The target is a calcium-binding protein from a Chloroflexaceae bacterium.

Target sequence: MSEGGSRLYGGAGDDSFFLGTGDRIVGGAGDDLIFAGVGGDNVITGGSGADEFWIANAETPLQPNTITDFTVGEDVIGIGIVGTSFGDLALSEADGTTAIALGGNTLALLLGVPVSSLSATNFVFA

Starting minibinder: MPSSAARRRPRAFASANSSSFQNFLKQFRKILKKKQKKAGGKSARIRKLAQKIEKLIEELENGDLSPKDVKELMRELMKAMVEFQEEVRKA

However plausible they look, the structures and binding effects described here are computed predictions, not measurements.

What does F13->M/F28->S/E86->D do to the starting binder? In its first helix, F13 rests on target F18 and F28 on target N57 and A58, while E86 in the third helix grazes target V82. The candidate is predicted to be damaging. The binder sits differently, and none of the new residues holds a contact. Losing aromatic bulk is a likely cause, though the mutations cannot be separated.

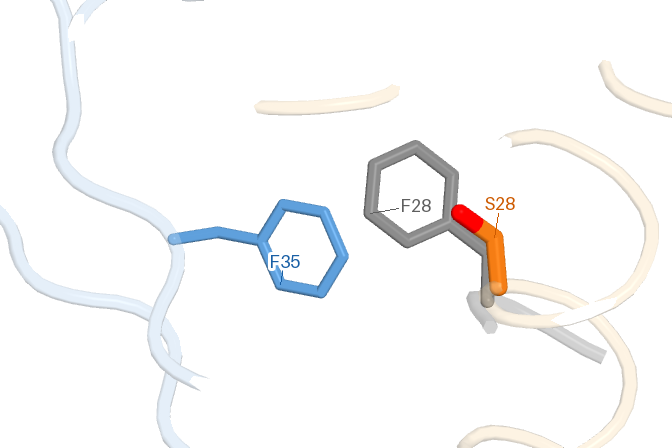
F28->S near target F35, with the old binder laid onto the new pose, the old side chain gray, the new one orange and target residues blue. Each close-up shows one of several predicted models, with close polar atoms joined by dashes; the discussion ignores those that don't recur across predictions.

How about R11->K/F24->Y/V82->A? Binder R11 hydrogen-bonds to the backbone of target Y9, F24 nestles among target F18, F35, A36, G37 and N57, and binder V82 meets target G80 and A126. This set is predicted to be damaging. The binder cannot be placed reliably, so contacts offer no explanation.

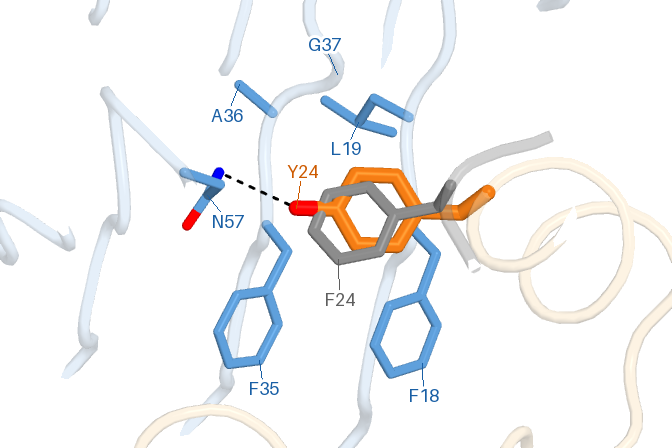
F24->Y among target F18, F35, A36, G37 and N57.

Is there room for A12->I, where the binder's alanine lies against target G10 and F17? The mutation is predicted to be damaging. Isoleucine loses those contacts and only brushes target S16, suggesting that a branched side chain fits poorly where a methyl group sat.

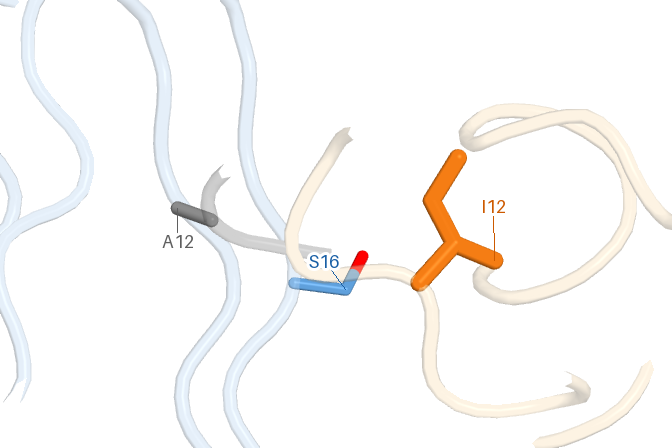
A12->I beside target S16, with the old binder laid onto the new pose.

What happens with P10->Y/K71->R? Binder P10, in a loop, touches target D15, while K71 in the third helix hydrogen-bonds to the backbone of target D31 and leans on L33. The pair is predicted to be tolerated, with no gain, so the starting design remains the current lead. Tyrosine gives up the loop contact, but arginine, also long and positive, reproduces the lysine's interactions.

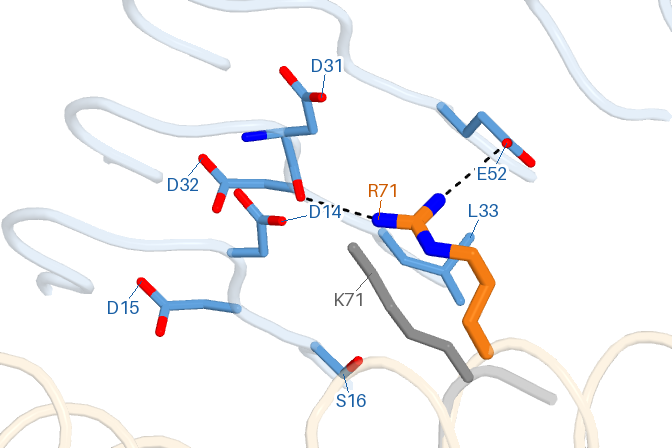
K71->R with target D15, D31, L33 and their neighbors.

Does R11->F/K79->V change the picture? Binder R11 bonds to the backbone of target Y9, and K79 just reaches target A126. The change is predicted to be damaging, and the binder's placement becomes uncertain. Phenylalanine's side chain cannot donate a hydrogen bond, but the earlier candidate with lysine also fared poorly, so that is at best a partial explanation.

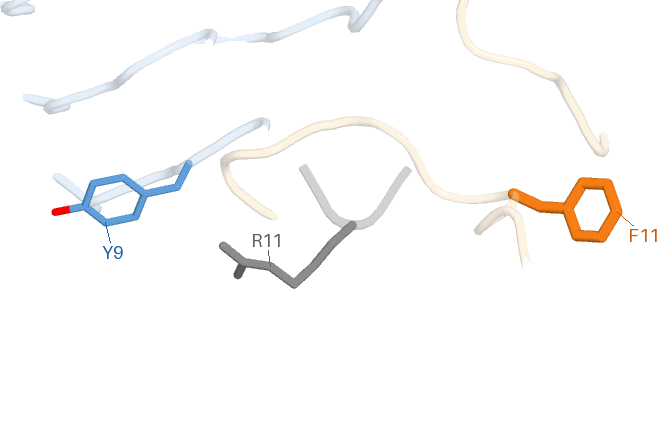
R11->F near target Y9, with the variant laid onto the earlier design's pose.

What comes of M78->I, in the binder's third helix? The methionine lies against target N57 and G80. This mutation is predicted to be advantageous, and the candidate becomes the current lead. Isoleucine settles against target F35, W54 and A126, while binder Q85 gains a hydrogen bond to the backbone of target A58. A compact hydrophobic side chain probably benefits from covering those aromatic rings.

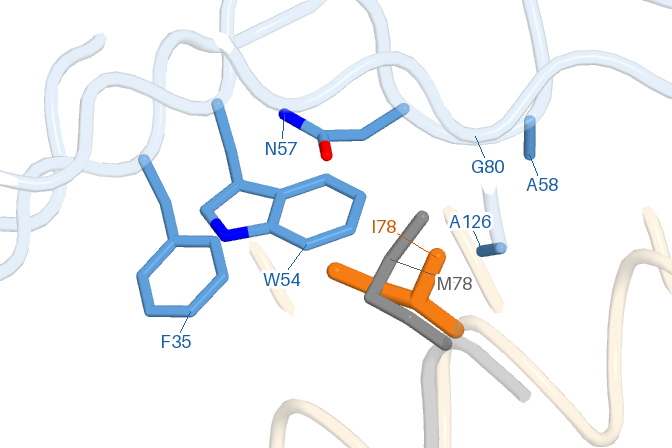
M78->I among target F35, W54, N57, G80 and A126.

How does this lead respond to S20->I/I31->K/K79->F? Binder S20 skims target F18, I31 rests on target A58 and E59, and K79 now contacts target A126. The combination is predicted to be severely damaging. No dependable binding arrangement emerges, and with every mutation changing polarity, the cause stays open.

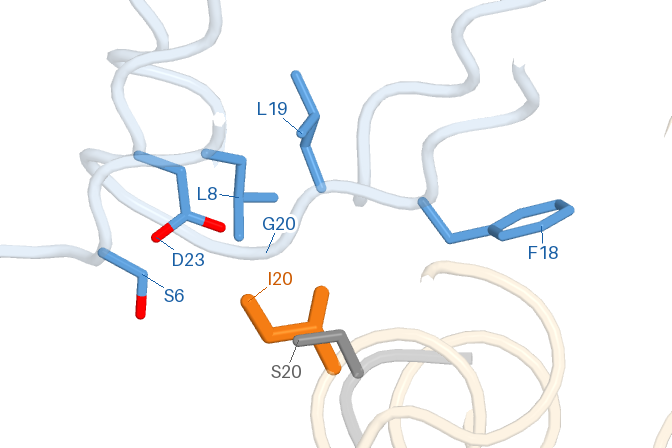
S20->I near target F18, L19, G20 and D23.

What about F24->W/R89->K? Binder F24 occupies the patch around target F18, F35 and N57, while R89 lightly touches target V82 and G83. These mutations are predicted to be tolerated, leaving the lead unchanged. Tryptophan keeps much of the packing and hydrogen-bonds to the backbone of target A36. That gain may be offset as binder Q27 and V70 lose their packing against target V38 and F18, respectively.

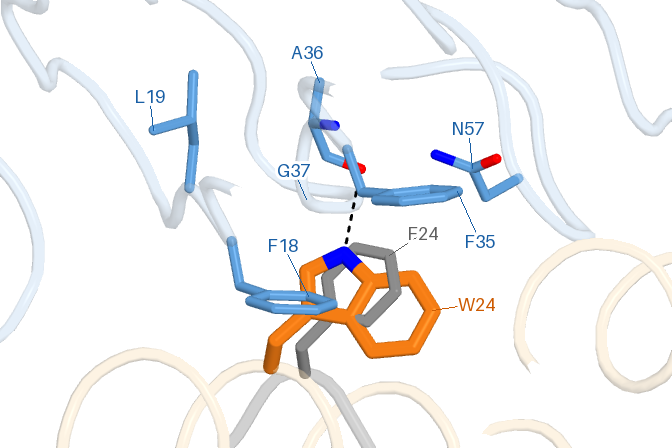
F24->W with target F18, F35, A36 and N57.

What follows from A12->S/I31->A? In the current lead, binder A12 has no lasting partner, whereas I31 covers target A58 and E59. The pair is predicted to be damaging. Serine grazes target D15 and S16, and alanine scarcely reaches target E59. Lost packing at position 31 is a plausible cause, although the serine may contribute.

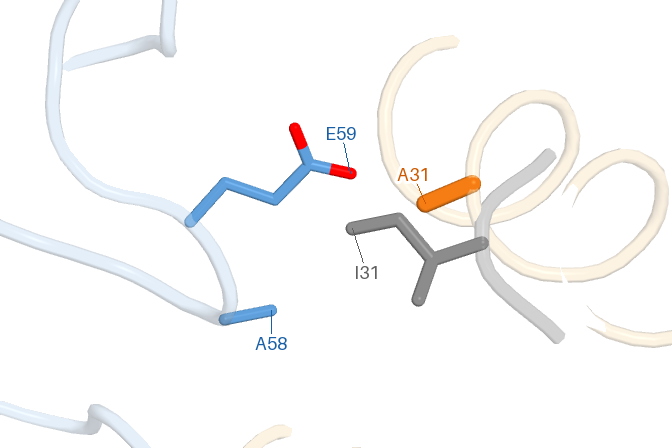
I31->A beside target A58 and E59.

How does the end of the third helix take E86->Y/R89->L? Both original residues brush target V82, and R89 also skims target G83. The exchange is predicted to be damaging. Leucine sits more fully against target V82 and tyrosine stays marginal, so the contacts do not explain the decline.

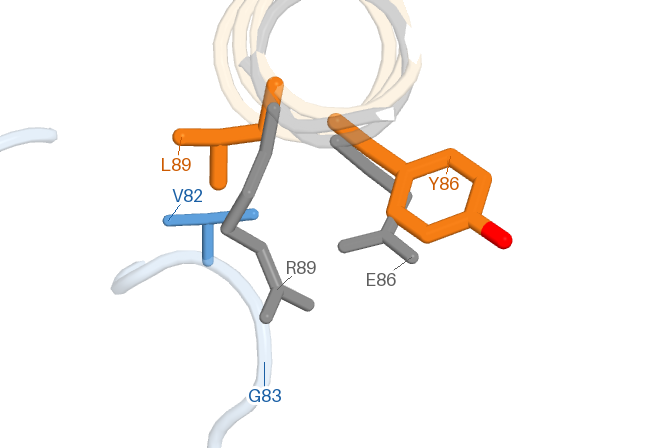
R89->L and E86->Y near target V82 and G83.

Does A16->Y make a difference, given that the binder's alanine only just meets target F18? It is predicted to be tolerated, with no real change, and is not kept. Tyrosine does lie against target F18, so extra contact with that ring apparently brings no automatic benefit.

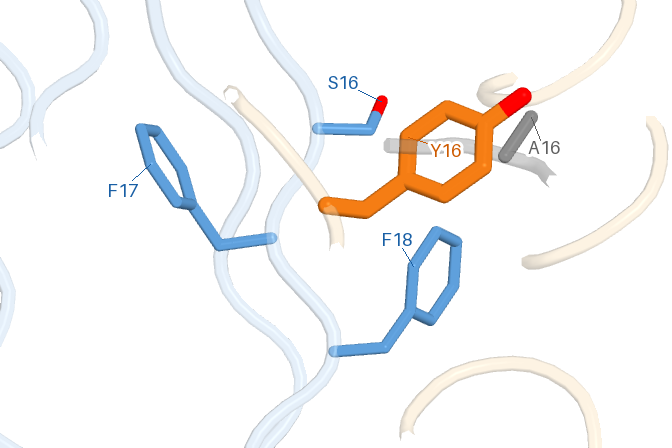
A16->Y near target S16, F17 and F18, with the old binder laid onto the new pose.

Where does S20->N/Q27->E take the design? Binder S20 grazes target F18, and Q27 both touches target V38 and bonds to its backbone. Predicted to be advantageous, this candidate becomes the current lead. The binder shifts and E27 lets go, while N20 contacts target F18 and L19 and hydrogen-bonds to target D23 and the F18 backbone. Binder N17 gains bonds to the backbone of target S16 and F18, and binder V82 meets the target's own V82. Asparagine amides both donate and accept hydrogen bonds, which likely suits this target strand, though neither mutation is tested alone.

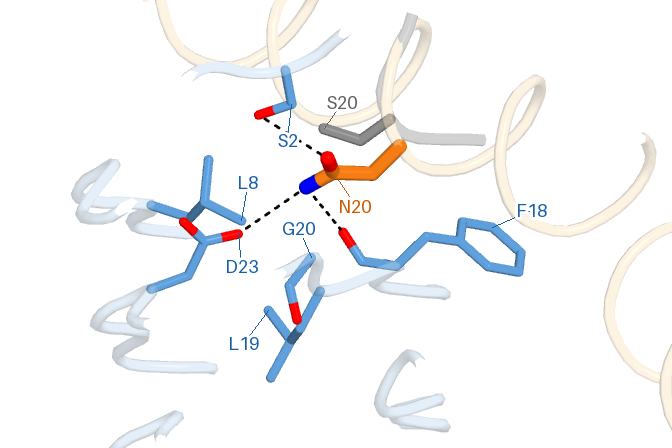
S20->N with target L8, F18, L19 and D23.

What is the effect of F13->L/V70->I? Binder F13 now has no regular partner, and V70 lightly touches target S16 and F18. The pair is predicted to be tolerated, and the lead stands. Leucine stays disengaged, while isoleucine rests on target F18, seemingly adding too little to matter.

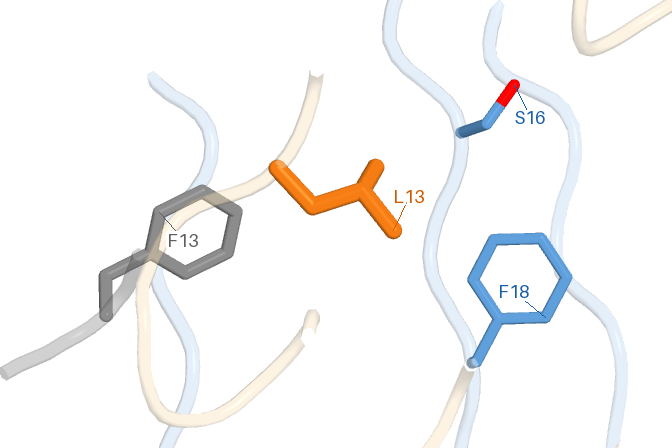
F13->L near target S16 and F18, with the old binder laid onto the new pose.

And in different company, as R45->K/V70->I/E76->K? Binder R45, in the second helix, and E76 make no consistent target contact, while V70 skims target S16 and F18. This set is also predicted to be tolerated without improving the lead. Neither lysine engages and isoleucine remains peripheral, which fits the neutral result.

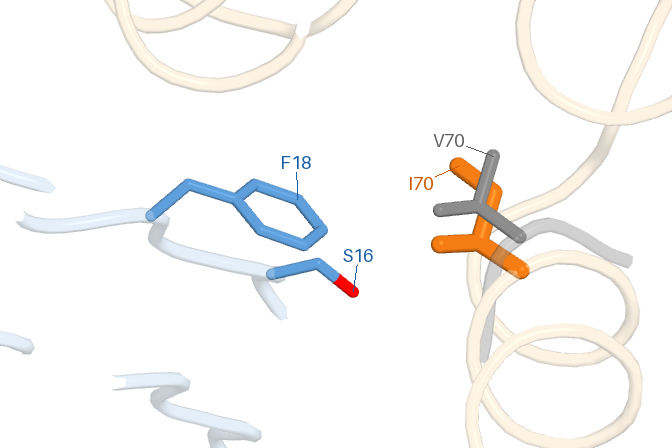
V70->I beside target S16 and F18.

How does A16->D/P67->E/K71->R fare? Binder A16 brushes target S6 and L8, P67 grazes target D14 and S16, and K71 touches target D14 and L33 while bonding to the D31 backbone. The trio is predicted to be advantageous and is carried forward. Binder D16 holds no contact, but E67 hydrogen-bonds to the side chain and backbone of target S16, despite lying against the like-charged D15. R71 bonds to the backbone of target D15 and D31, and binder R75 joins it against target L33. The richer hydrogen bonding probably outweighs the repulsion. Since K71->R appeared earlier in a neutral candidate, any benefit from it may depend on context.

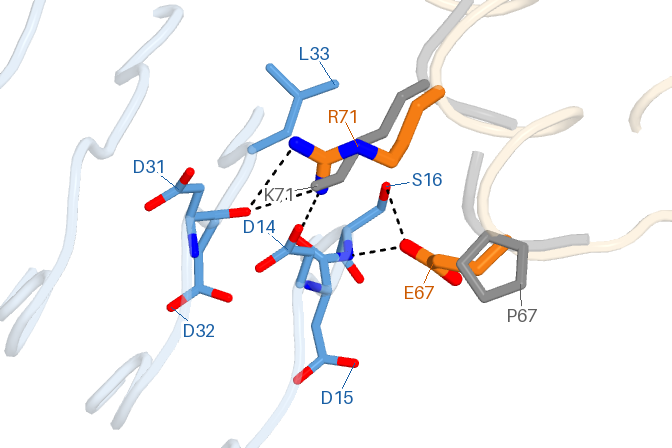
K71->R and P67->E with target D15, S16, D31 and L33.

What does F28->P/R71->L bring? Binder F28 lies on target N57 and A58, and R71 bonds to the backbone of target D15 and D31. The candidate is predicted to be severely damaging and has no trustworthy docked position. Proline may disrupt the first helix, and leucine cannot supply arginine's hydrogen bonds; either could be responsible.

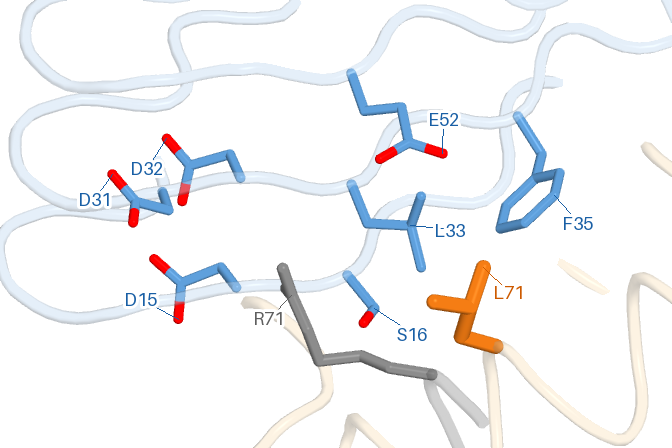
R71->L near target D15, D31, L33 and E52.

What if tyrosines come in through N17->Y/F24->Y? Binder N17 bonds to the backbone of target S16 and F18 and touches F17, while F24 fills the patch around target F18 and F35. The effect is predicted to be strongly damaging. The binder shifts, Y17 disengages, and F28 loses target A58. Y24 retains much of its packing and hydrogen-bonds to target N57. Losing the asparagine's backbone bonds is a likely cost, though F24->Y has now appeared in two damaging candidates.

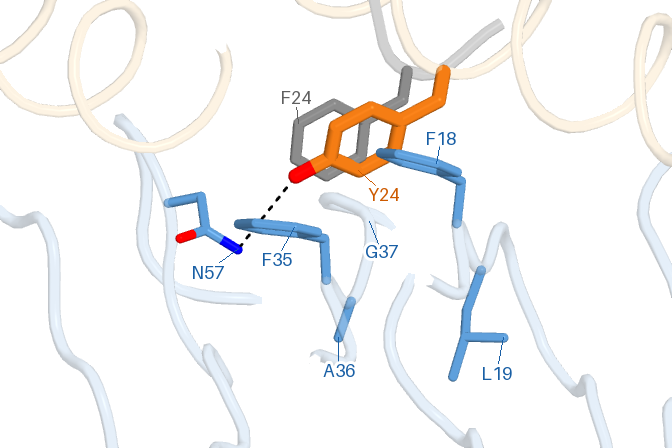
F24->Y among target F18, F35, G37 and N57.

How does F28->M/E72->R compare? Binder F28 rests against target N57 and A58, and E72 has no persistent partner. The pair is predicted to be advantageous and enters the current lead. Methionine keeps the same contacts, R72 stays free, and binder I78 gains contact with target N57. A flexible hydrophobic chain may allow a closer fit, or the charge reversal may suit the acidic target from a distance.

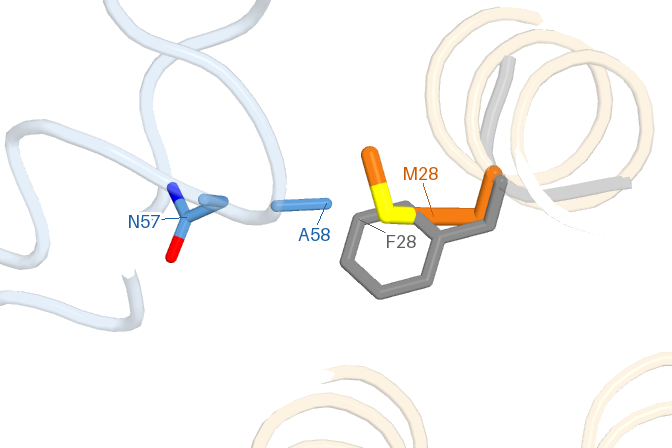
F28->M beside target N57 and A58.

Does S4->A/K30->R matter? Neither binder S4, in the opening loop, nor K30, in the first helix, keeps hold of the target. The mutations are predicted to be tolerated, with no gain, and are not retained. Their replacements stay unengaged too, which probably explains the result.

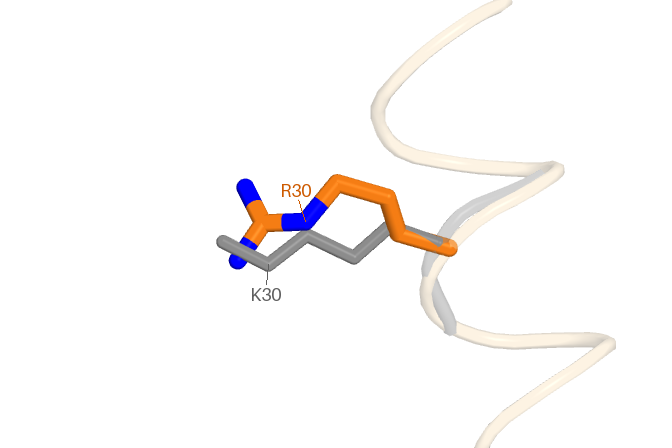
K30->R, with no target residue close enough to draw.

The best design overall therefore combines M78->I, S20->N/Q27->E, A16->D/P67->E/K71->R and F28->M/E72->R. Together they are predicted to be highly advantageous over the start, with a confidently modelled interface.

Final sequence: MPSSAARRRPRAFASDNSSNFQNFLKEMRKILKKKQKKAGGKSARIRKLAQKIEKLIEELENGDLSEKDVRRLMRELIKAMVEFQEEVRKA

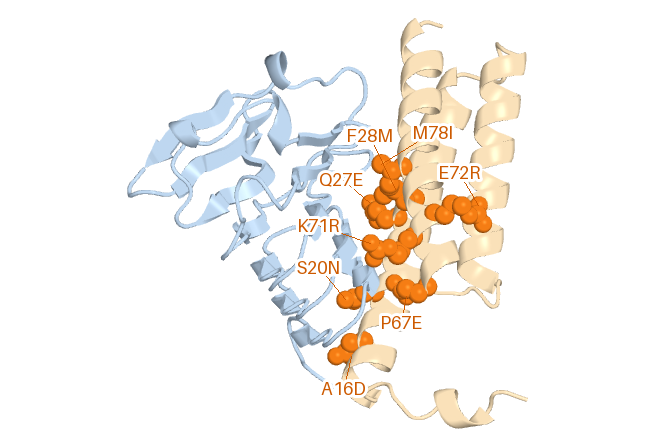
The whole final complex, with the target pale blue, the binder pale orange and side chains that differ from the start as orange spheres.

For this target, the predictions favor a hydrophobic center built from the binder's first and third helices. Binder F21, F24 and M74 gather around target F18, while F24, M74 and I78 cover target F35, with I78 also reaching W54. Position 24 suits phenylalanine or tryptophan, and position 78 prefers isoleucine to methionine, the only gain traced to a single mutation. Hydrophobic M28 and I31 extend the binder's coverage across target N57, A58 and E59, and binder V82 meets target G80, I81 and A126.

Around that center, the predictions favor polar side chains that hydrogen-bond to the target's backbone: asparagines at binder positions 17 and 20, glutamate at 67, arginine at 71 and glutamine at 85. Binder R75 adds a salt bridge to target E52. The changes to avoid, mostly inferred from combined mutations, are bulky or oily replacements at 17, 20 and 71, serine or proline at 28, alanine or lysine at 31, isoleucine at 12 and possibly tyrosine at 24. Replacing R11, or E86 and R89 together, also calls for caution.